The starting design is a 121-residue nanobody that sits against an acidic helix of its target, a YkgJ family cysteine cluster protein from Eubacteriales. All structures and binding outcomes here come from computation rather than experiment.

Target sequence: MDAAVSAAREKLKNVTPLKKDCGRVCGARCCRPLEGEETGMLLFPGEAEAYADREGWTVRRASQGDMVVCPGTCDREERPLSCRLFPLLPLIGNDGTIRVVTDLRARAVCPLARQGKSALDPAFIEAVREAGELLAQSEEQAMFLDVLEEEQEELRELRKKFRIQN

Starting design: QVQLQESGGGLVQPGGSLRLSCAASGFTIRNDFMSWVRQAPGEGREWVSSIRVSKDRTWYADSVKGRFTIARDNVKNTLYLLMDSLKSDDTAVYYCAKTSPSSYGFYYDYWGQGTQVTVSS

This is the structural model for those sequences.
């Protein structure tokens, strides 16, 4: 597994979006696909080999990278980095600092994403920022964060163009 | 139809320089991530460098950092790789690619035909 990814996963080992297990609050909605939707969490570069032959886990290709679909529940030690970050993303700003943002894709499946960062444990937000700093030290991971930022910008522009109120 | 056409390869002595070009048609590079990838004989493909063209952000493999420079000309819709201080280990076919990252490295949506770079004494 990529060293920056491993370090970022460790930073998020003992935090959750709420002080309680958020899966119990929303019924683990992010782990359960809606009928007819593409589901799963993006894997970071160098993460897929940890899941490729793991029982209950499915790795498949998507337009923006490989996705992982979990068995619906998992030990927190097994969680992919994207699951540990969810519903947030650490993005690299123009000045090189890490901005922690709500993932616009998460609004469809996560009640916490709709409420914004103020509803989350501040310790979680800080851990996401620190994970972002670790990722940004790797050229490949920094590039991946820029791919994710490009996708967020596209979604934001679409919402503005179509006057999406949610 | 998307096409990528590499050029500028050739035979060069160690320590020499080359400039590779990749002319793109069928899409505008201005809004994409673009990469150079190389393949030496008998080896897998090796990522060399990438650029997020819209923000002019660049990334380099450790093996080429400080020696190679990725650049572009949005008017000509062309990607460049400026290679300095060439070594025998740089001998490969160099490909230009439209790029998406993946968990197994970079996912390359479209490729060129490649241009041969040979570094020998």
């Amino acid at each position: 597994m990529d060293a920056a990814v491993s370090a970022a996963r460790e930073k998020l080992k003992n935090v959750t979006p709420l002080k309680k297990d958020c899966g119990r609050v929303c019924g683990a909605r992010c782990c359960r696909p809606l009928e007819g939707e593409e589901t799963g969490m993006l894997l970071f570069p160098g993460e897929a080999e940890a899941y490729a032959d793991r029982e209950g886990w499915t790795v498949r290709r998507a337009s923006q990278g490989d996705m992982v679909v979990c068995p619906g529940t998992c030990d927190r030690e097994e969680r992919p980095l994207s699951c540990r970050l969810f519903p947030l993303l650490p993005l690299i700003g123009n000045d090189g600092t890490i901005r922690v943002v709500t993932d616009l894709r998460a609004r469809a499946v996560c009640p916490l994403a709709r409420q914004g960062k103020s509803a989350l444990d501040p310790a979680f937000i800080e851990a996401v920022r620190e994970a972002g700093e670790l990722l940004a030290q790797s050229e490949e991971q920094a590039m991946f964060l820029d791919v994710l930022e490009e996708e967020q910008e596209e979604l934001r522009e679409l919402r503005k163009k179509f006057r999406i109120q949610n | 139809q998307v096409q990528l056409q590499e050029s500028g390869g050739g035979l060069v002595q160690p320590g020499g320089s080359l400039r590779l070009s990749c002319a793109a048609s069928g899409f505008t590079i201005r809004n994409d991530f673009m990469s150079w990838v190389r393949q030496a004989p008998g080896e897998g493909r090796e990522w060399v460098s990438s650029i997020r063209v819209s923000k002019d952000r660049t990334w380099y493999a450790d093996s080429v950092k400080g020696r190679f420079t990725i650049a572009r000309d949005n008017v000509k819709n062309t990607l460049y790789l400026l290679m300095d201080s060439l070594k025998s280990d740089d001998t490969a076919v160099y490909y230009c690619a439209k790029t998406s990252p993946s968990s197994y490295g970079f996912y390359y949506d479209y490729w060129g035909q490649g241009t041969q770079v040979t570094v020998s004494s």

Numbering is sequential along each chain, not by an antibody scheme. In the binder's CDR2, Arg52, Lys55 and Arg57 form salt bridges within a cluster of target carboxylates: Asp146, Glu149, Glu150 and Glu153. Binder Phe33, Ser50, Trp59 and Phe106 surround target Met143, while Ser103 in CDR3 pairs its backbone with target Gly46.

Mutant R57Y/W59K is predicted to be affinity-lowering relative to the starting design. It removes a salt bridge to target Asp146, along with an indole ring that lies across Glu139, Ala142, Met143 and Asp146. No reliable pose emerges, which suggests that a lysine at 59 cannot make up for both losses, even on an acidic surface.

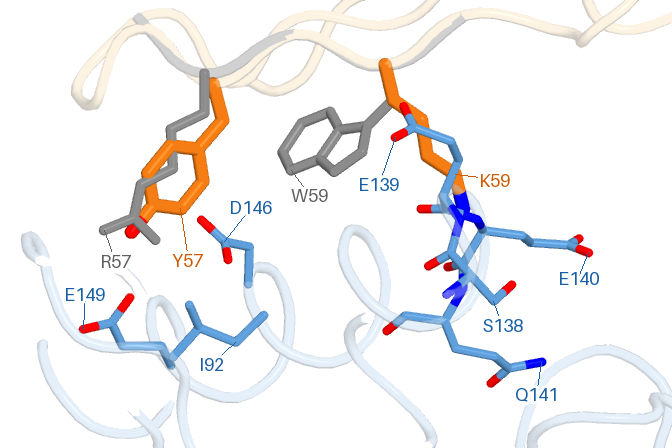
R57Y/W59K is overlaid on the earlier pose near target Glu139 and Asp146, with old side chains gray, new ones orange and target residues blue. These views use one predicted model apiece and draw its polar contacts as dashes; the text goes by what most predictions agree on, which may be fewer bonds.

Introducing K55R/P101L raises the binder's predicted affinity. Arg55 keeps the lysine's salt bridges to target Glu149 and Glu153, adds one to Asp146 and rests against Glu150, plausibly because its broad guanidinium group can span more carboxylates. Leu101 touches target Met143 and Phe144, where proline touches Phe144 and Val147. Either substitution could be responsible, and both are carried forward in the best design so far.

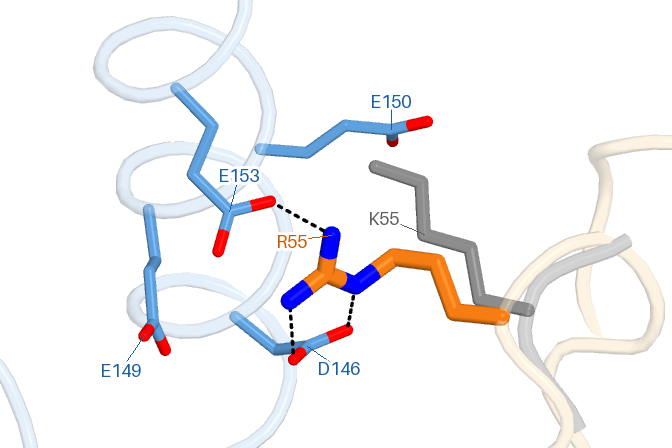
K55R is shown with target Asp146, Glu149, Glu150 and Glu153, the old binder overlaid on the new pose.

Per the model, N31K/W59V probably lowers affinity compared with the best design so far. Neither residue at binder position 31 makes a lasting contact. The smaller Val59 still reaches target Met143 but trades Asp146 for Glu139. The binder also shifts, so that Ser50 leaves target Met143 and Arg52 loses its hydrogen bond to the target Asp146 backbone.

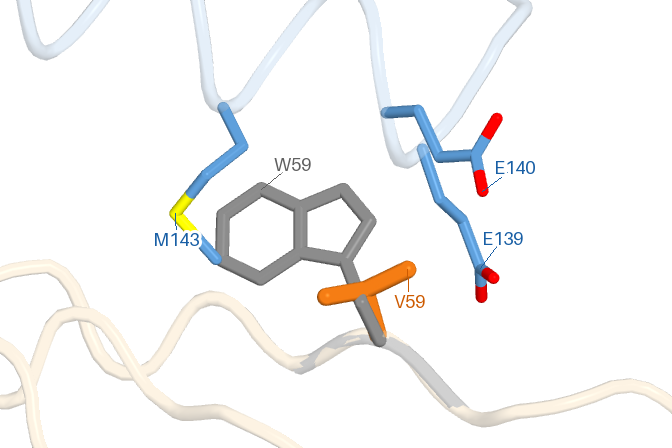
W59V is shown with target Glu139, Glu140 and Met143, the old binder overlaid on the new pose.

Mutant R55Y/W59P is computed to be strongly affinity-lowering. It cannot be placed on the target with confidence. Tyrosine lacks the charge behind Arg55's salt bridges, while proline removes the ring covering target Met143 and may distort the binder's backbone.

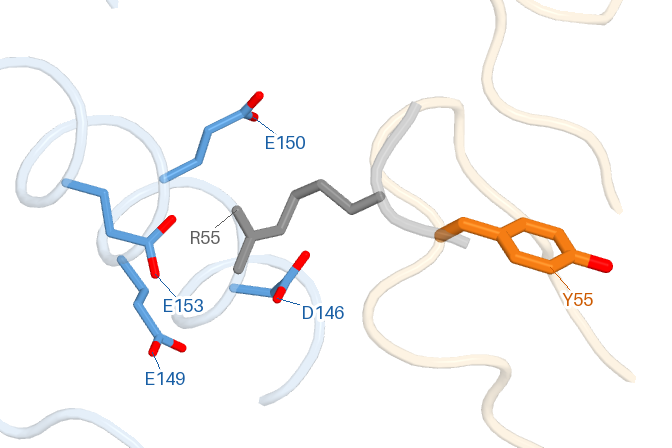
R55Y is overlaid on the earlier pose beside target Asp146, Glu149, Glu150 and Glu153.

Introducing R55M/S103D sharply lowers modelled affinity. In the best design so far, binder Ser103 hydrogen-bonds to target Asp66 and to the backbone from Gly46 to Ala48. An aspartate there would probably repel target Asp66, and methionine at 55 offers the acidic helix no charge. The mutant has no dependable pose in which to check either idea.

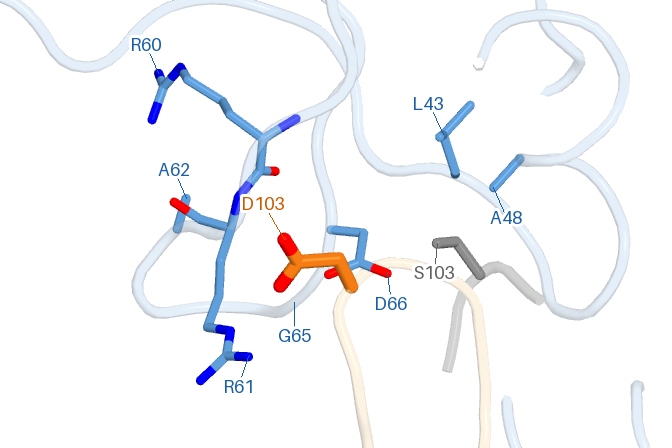
S103D is overlaid on the earlier pose near target Leu43, Ala48 and Asp66.

The model suggests that S50N/S103K greatly weakens binding. Both substitutions enlarge a serine that already touches the target, Ser50 at target Met143 and Ser103 among target Leu43, Ala48 and Asp66. Crowding may outweigh any attraction between the lysine and target Asp66, though the pose is too uncertain to tell.

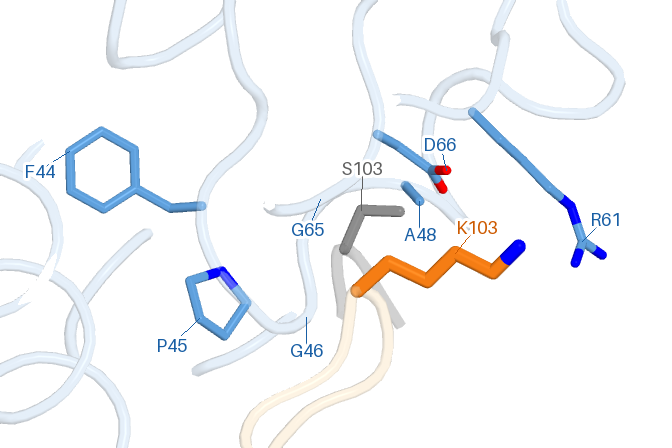
S103K is shown near target Gly46, Ala48, Arg61 and Asp66.

Mutant R55K/R57H is predicted to be roughly affinity-preserving. Lys55 lies against target Glu150 without the arginine's salt bridges, and His57 holds target Asp146 by a hydrogen bond in place of a salt bridge. The contacts do not explain why these losses cost so little. With no clear gain, both arginines stay.

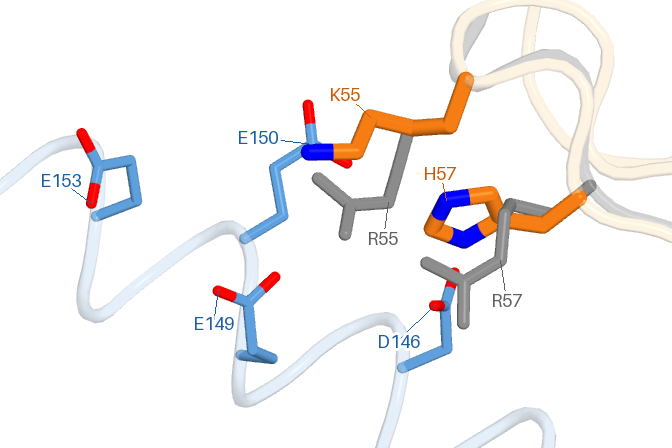
R55K/R57H is shown with target Asp146, Glu149, Glu150 and Glu153.

Introducing S102T/Y107D raises computed affinity. Thr102, like the serine, only grazes target Pro45, Gly46 and Asp66, and binder position 107 has no stable contact before or after. The interface therefore offers no explanation, although an effect on the shape of CDR3 is possible. Both substitutions join the best design so far.

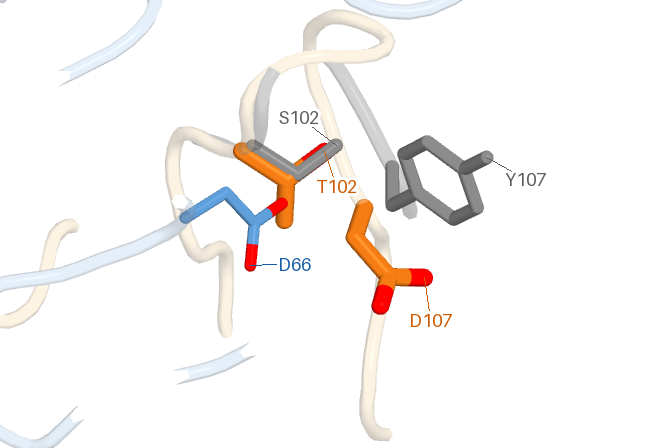
S102T/Y107D is shown with target Asp66.

Per the model, R55H/T102V probably lowers affinity by a wide margin. No trustworthy pose is found. Histidine is shorter than arginine and mostly neutral, so it is unlikely to bridge target Asp146, Glu149 and Glu153. Valine removes a hydroxyl at the edge of the interface, which may also contribute.

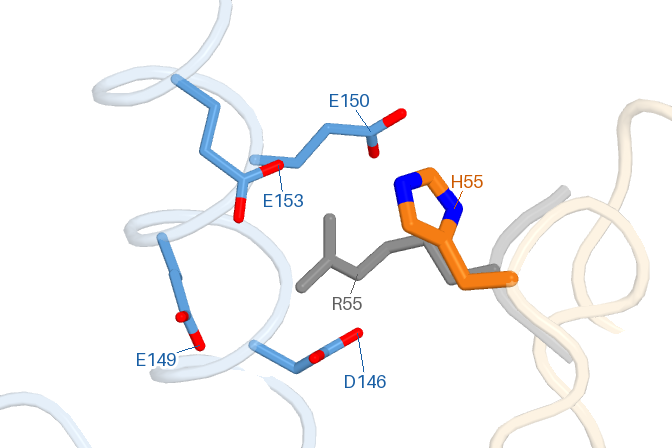
R55H is overlaid on the earlier pose beside target Asp146, Glu149, Glu150 and Glu153.

Mutant N31K/F106G is modelled as strongly affinity-lowering. Binder Asn31 only brushes target Glu150, whereas Phe106 lies against target Glu140 and Met143 and hydrogen-bonds to that glutamate through its backbone. Glycine removes the ring and probably loosens CDR3, which could explain why the mutant finds no convincing pose.

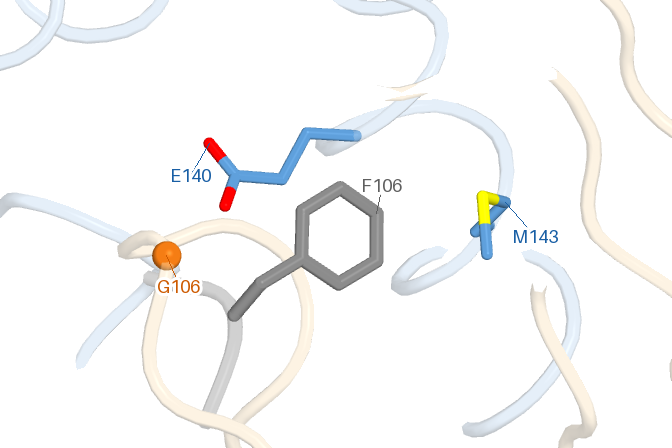
F106G is overlaid on the earlier pose next to target Glu140 and Met143.

Introducing R52H/F106Y greatly lowers predicted affinity. Arg52's salt bridges to target Asp146 and Glu150 become hydrogen bonds with histidine, and its contact with target Val147 disappears. Tyr106 keeps the phenylalanine's contacts. This points to the lost charge at 52, although a cost from the added hydroxyl cannot be excluded.

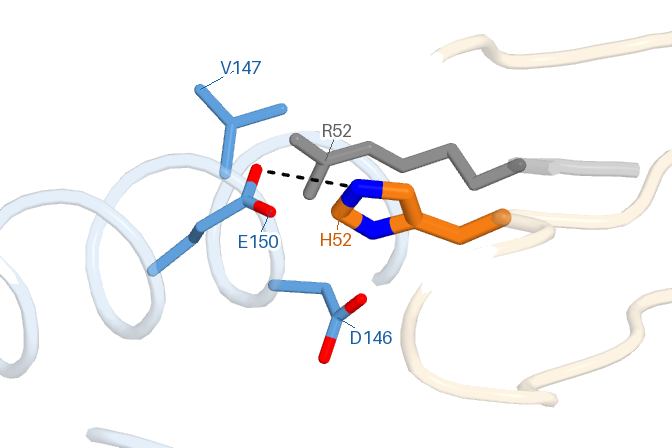
R52H is shown with target Asp146, Val147 and Glu150.

According to the model, L101P/G105P probably gives affinity a large boost. Gly105 only skims the target, but Pro105 settles onto target Met143 and Val147, a nonpolar patch on the helix. Binder position 101, a proline again, moves from target Glu140, Met143 and Phe144 to Glu150. The whole binder shifts, with Arg55 taking over Arg52's hydrogen bond to the target Asp146 backbone. The prolines may stiffen CDR3 in a shape that suits the helix, though their separate effects are unknown. This mutant becomes the best design so far.

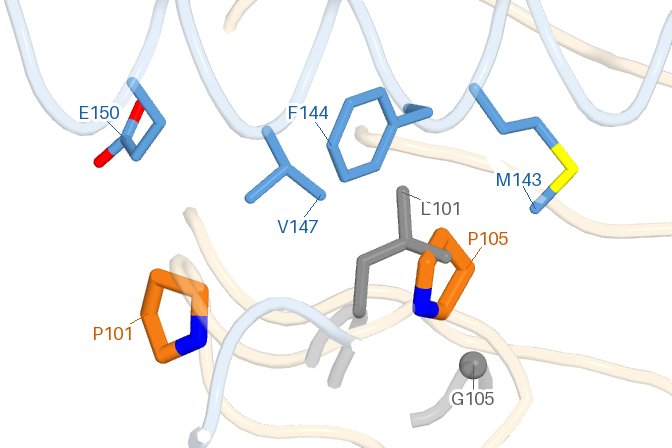
L101P/G105P is shown with target Met143, Phe144, Val147 and Glu150, the old binder overlaid on the new pose.

Mutant R57I/F106V is expected to be strongly affinity-lowering. In the shifted pose, binder Arg57 hydrogen-bonds to the backbone of target Ile92, which an isoleucine side chain cannot do. Valine probably covers less of target Glu140 and Met143 than Phe106 does, but the mutant's placement is unresolved.

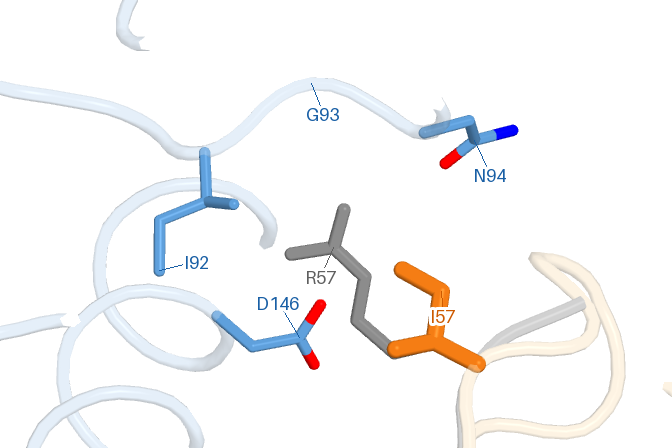
R57I is overlaid on the earlier pose near target Ile92, Gly93, Asn94 and Asp146.

Introducing R57Y/Y104L steeply lowers computed affinity. Tyr57 hydrogen-bonds to target Asn94 instead of Ile92. Leu104 stays against target Gln64 and Gly65 and exchanges Pro45 for Phe144, but loses the tyrosine's hydrogen bonds to target Glu140 and the Ser63 backbone. Those polar anchors may be needed to hold CDR3 in place.

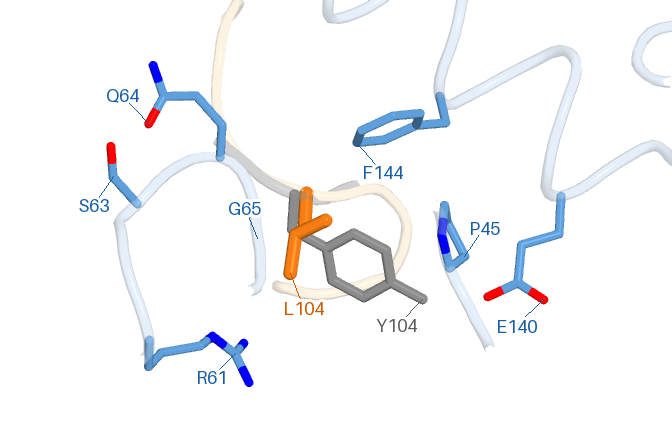
Y104L is shown near target Pro45, Ser63, Gln64, Gly65, Glu140 and Phe144.

Per the model, W59N/F106W probably causes a large drop in affinity. Asn59 still touches target Glu139 and Met143 but no longer Asp146, and the bulkier Trp106 swaps target Glu140 for Val147. Elsewhere, binder Trp47 loses target Met143, and Arg55 loses its hydrogen bond to the target backbone. A larger ring at 106 apparently cannot replace the one removed at 59.

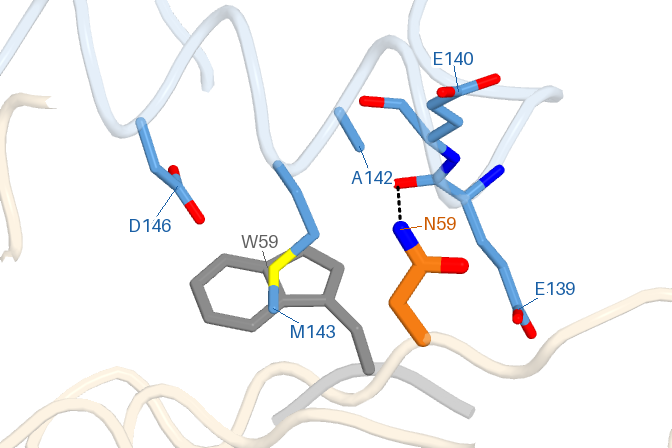
W59N is shown near target Glu139, Ala142, Met143 and Asp146.

The best design overall is the one produced by L101P/G105P. It differs from the start by K55R/S102T/G105P/Y107D, position 101 having returned to proline. It is predicted to bind far better than the starting design, through a confidently modelled interface.

Final design: QVQLQESGGGLVQPGGSLRLSCAASGFTIRNDFMSWVRQAPGEGREWVSSIRVSRDRTWYADSVKGRFTIARDNVKNTLYLLMDSLKSDDTAVYYCAKTSPTSYPFDYDYWGQGTQVTVSS

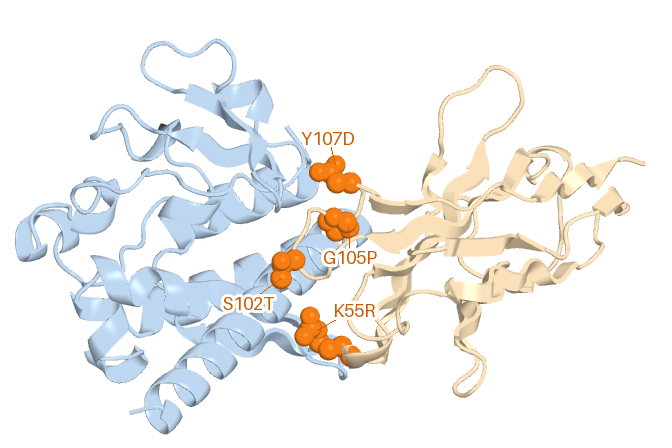
The final complex is shown with the target pale blue, the binder pale orange and the side chains of K55R/S102T/G105P/Y107D as orange spheres.

The predictions favor a binder that covers target Met143 and Val147 with nonpolar rings and meets the neighboring carboxylates with long, positive side chains. Binder Phe33, Trp47, Trp59, Pro105 and Phe106 provide the cover, with a small Ser50 among them. Arg52 and Arg55 supply the charge facing target Asp146 and Glu150, and framework Lys65 pairs with target Glu139. Around this core, Arg57 bonds to the target Ile92 backbone, Tyr104 to target Glu140 and Ser63, and Asp107 to target Arg61. In CDR3, the favored combination has prolines at both 101 and 105, with Thr102 against target Glu150 and Glu151.

Because the substitutions come in pairs, advice on any single position is an inference. The predictions disfavor replacing binder Trp59 or Phe106, removing the positive charge at 52 or 55, and giving up Tyr104's hydrogen bonds. They also disfavor tyrosine or isoleucine at 57 and, at least in the earlier pose, a charged side chain at 103. That pose tolerates lysine at 55 together with histidine at 57, but without a predicted gain in affinity.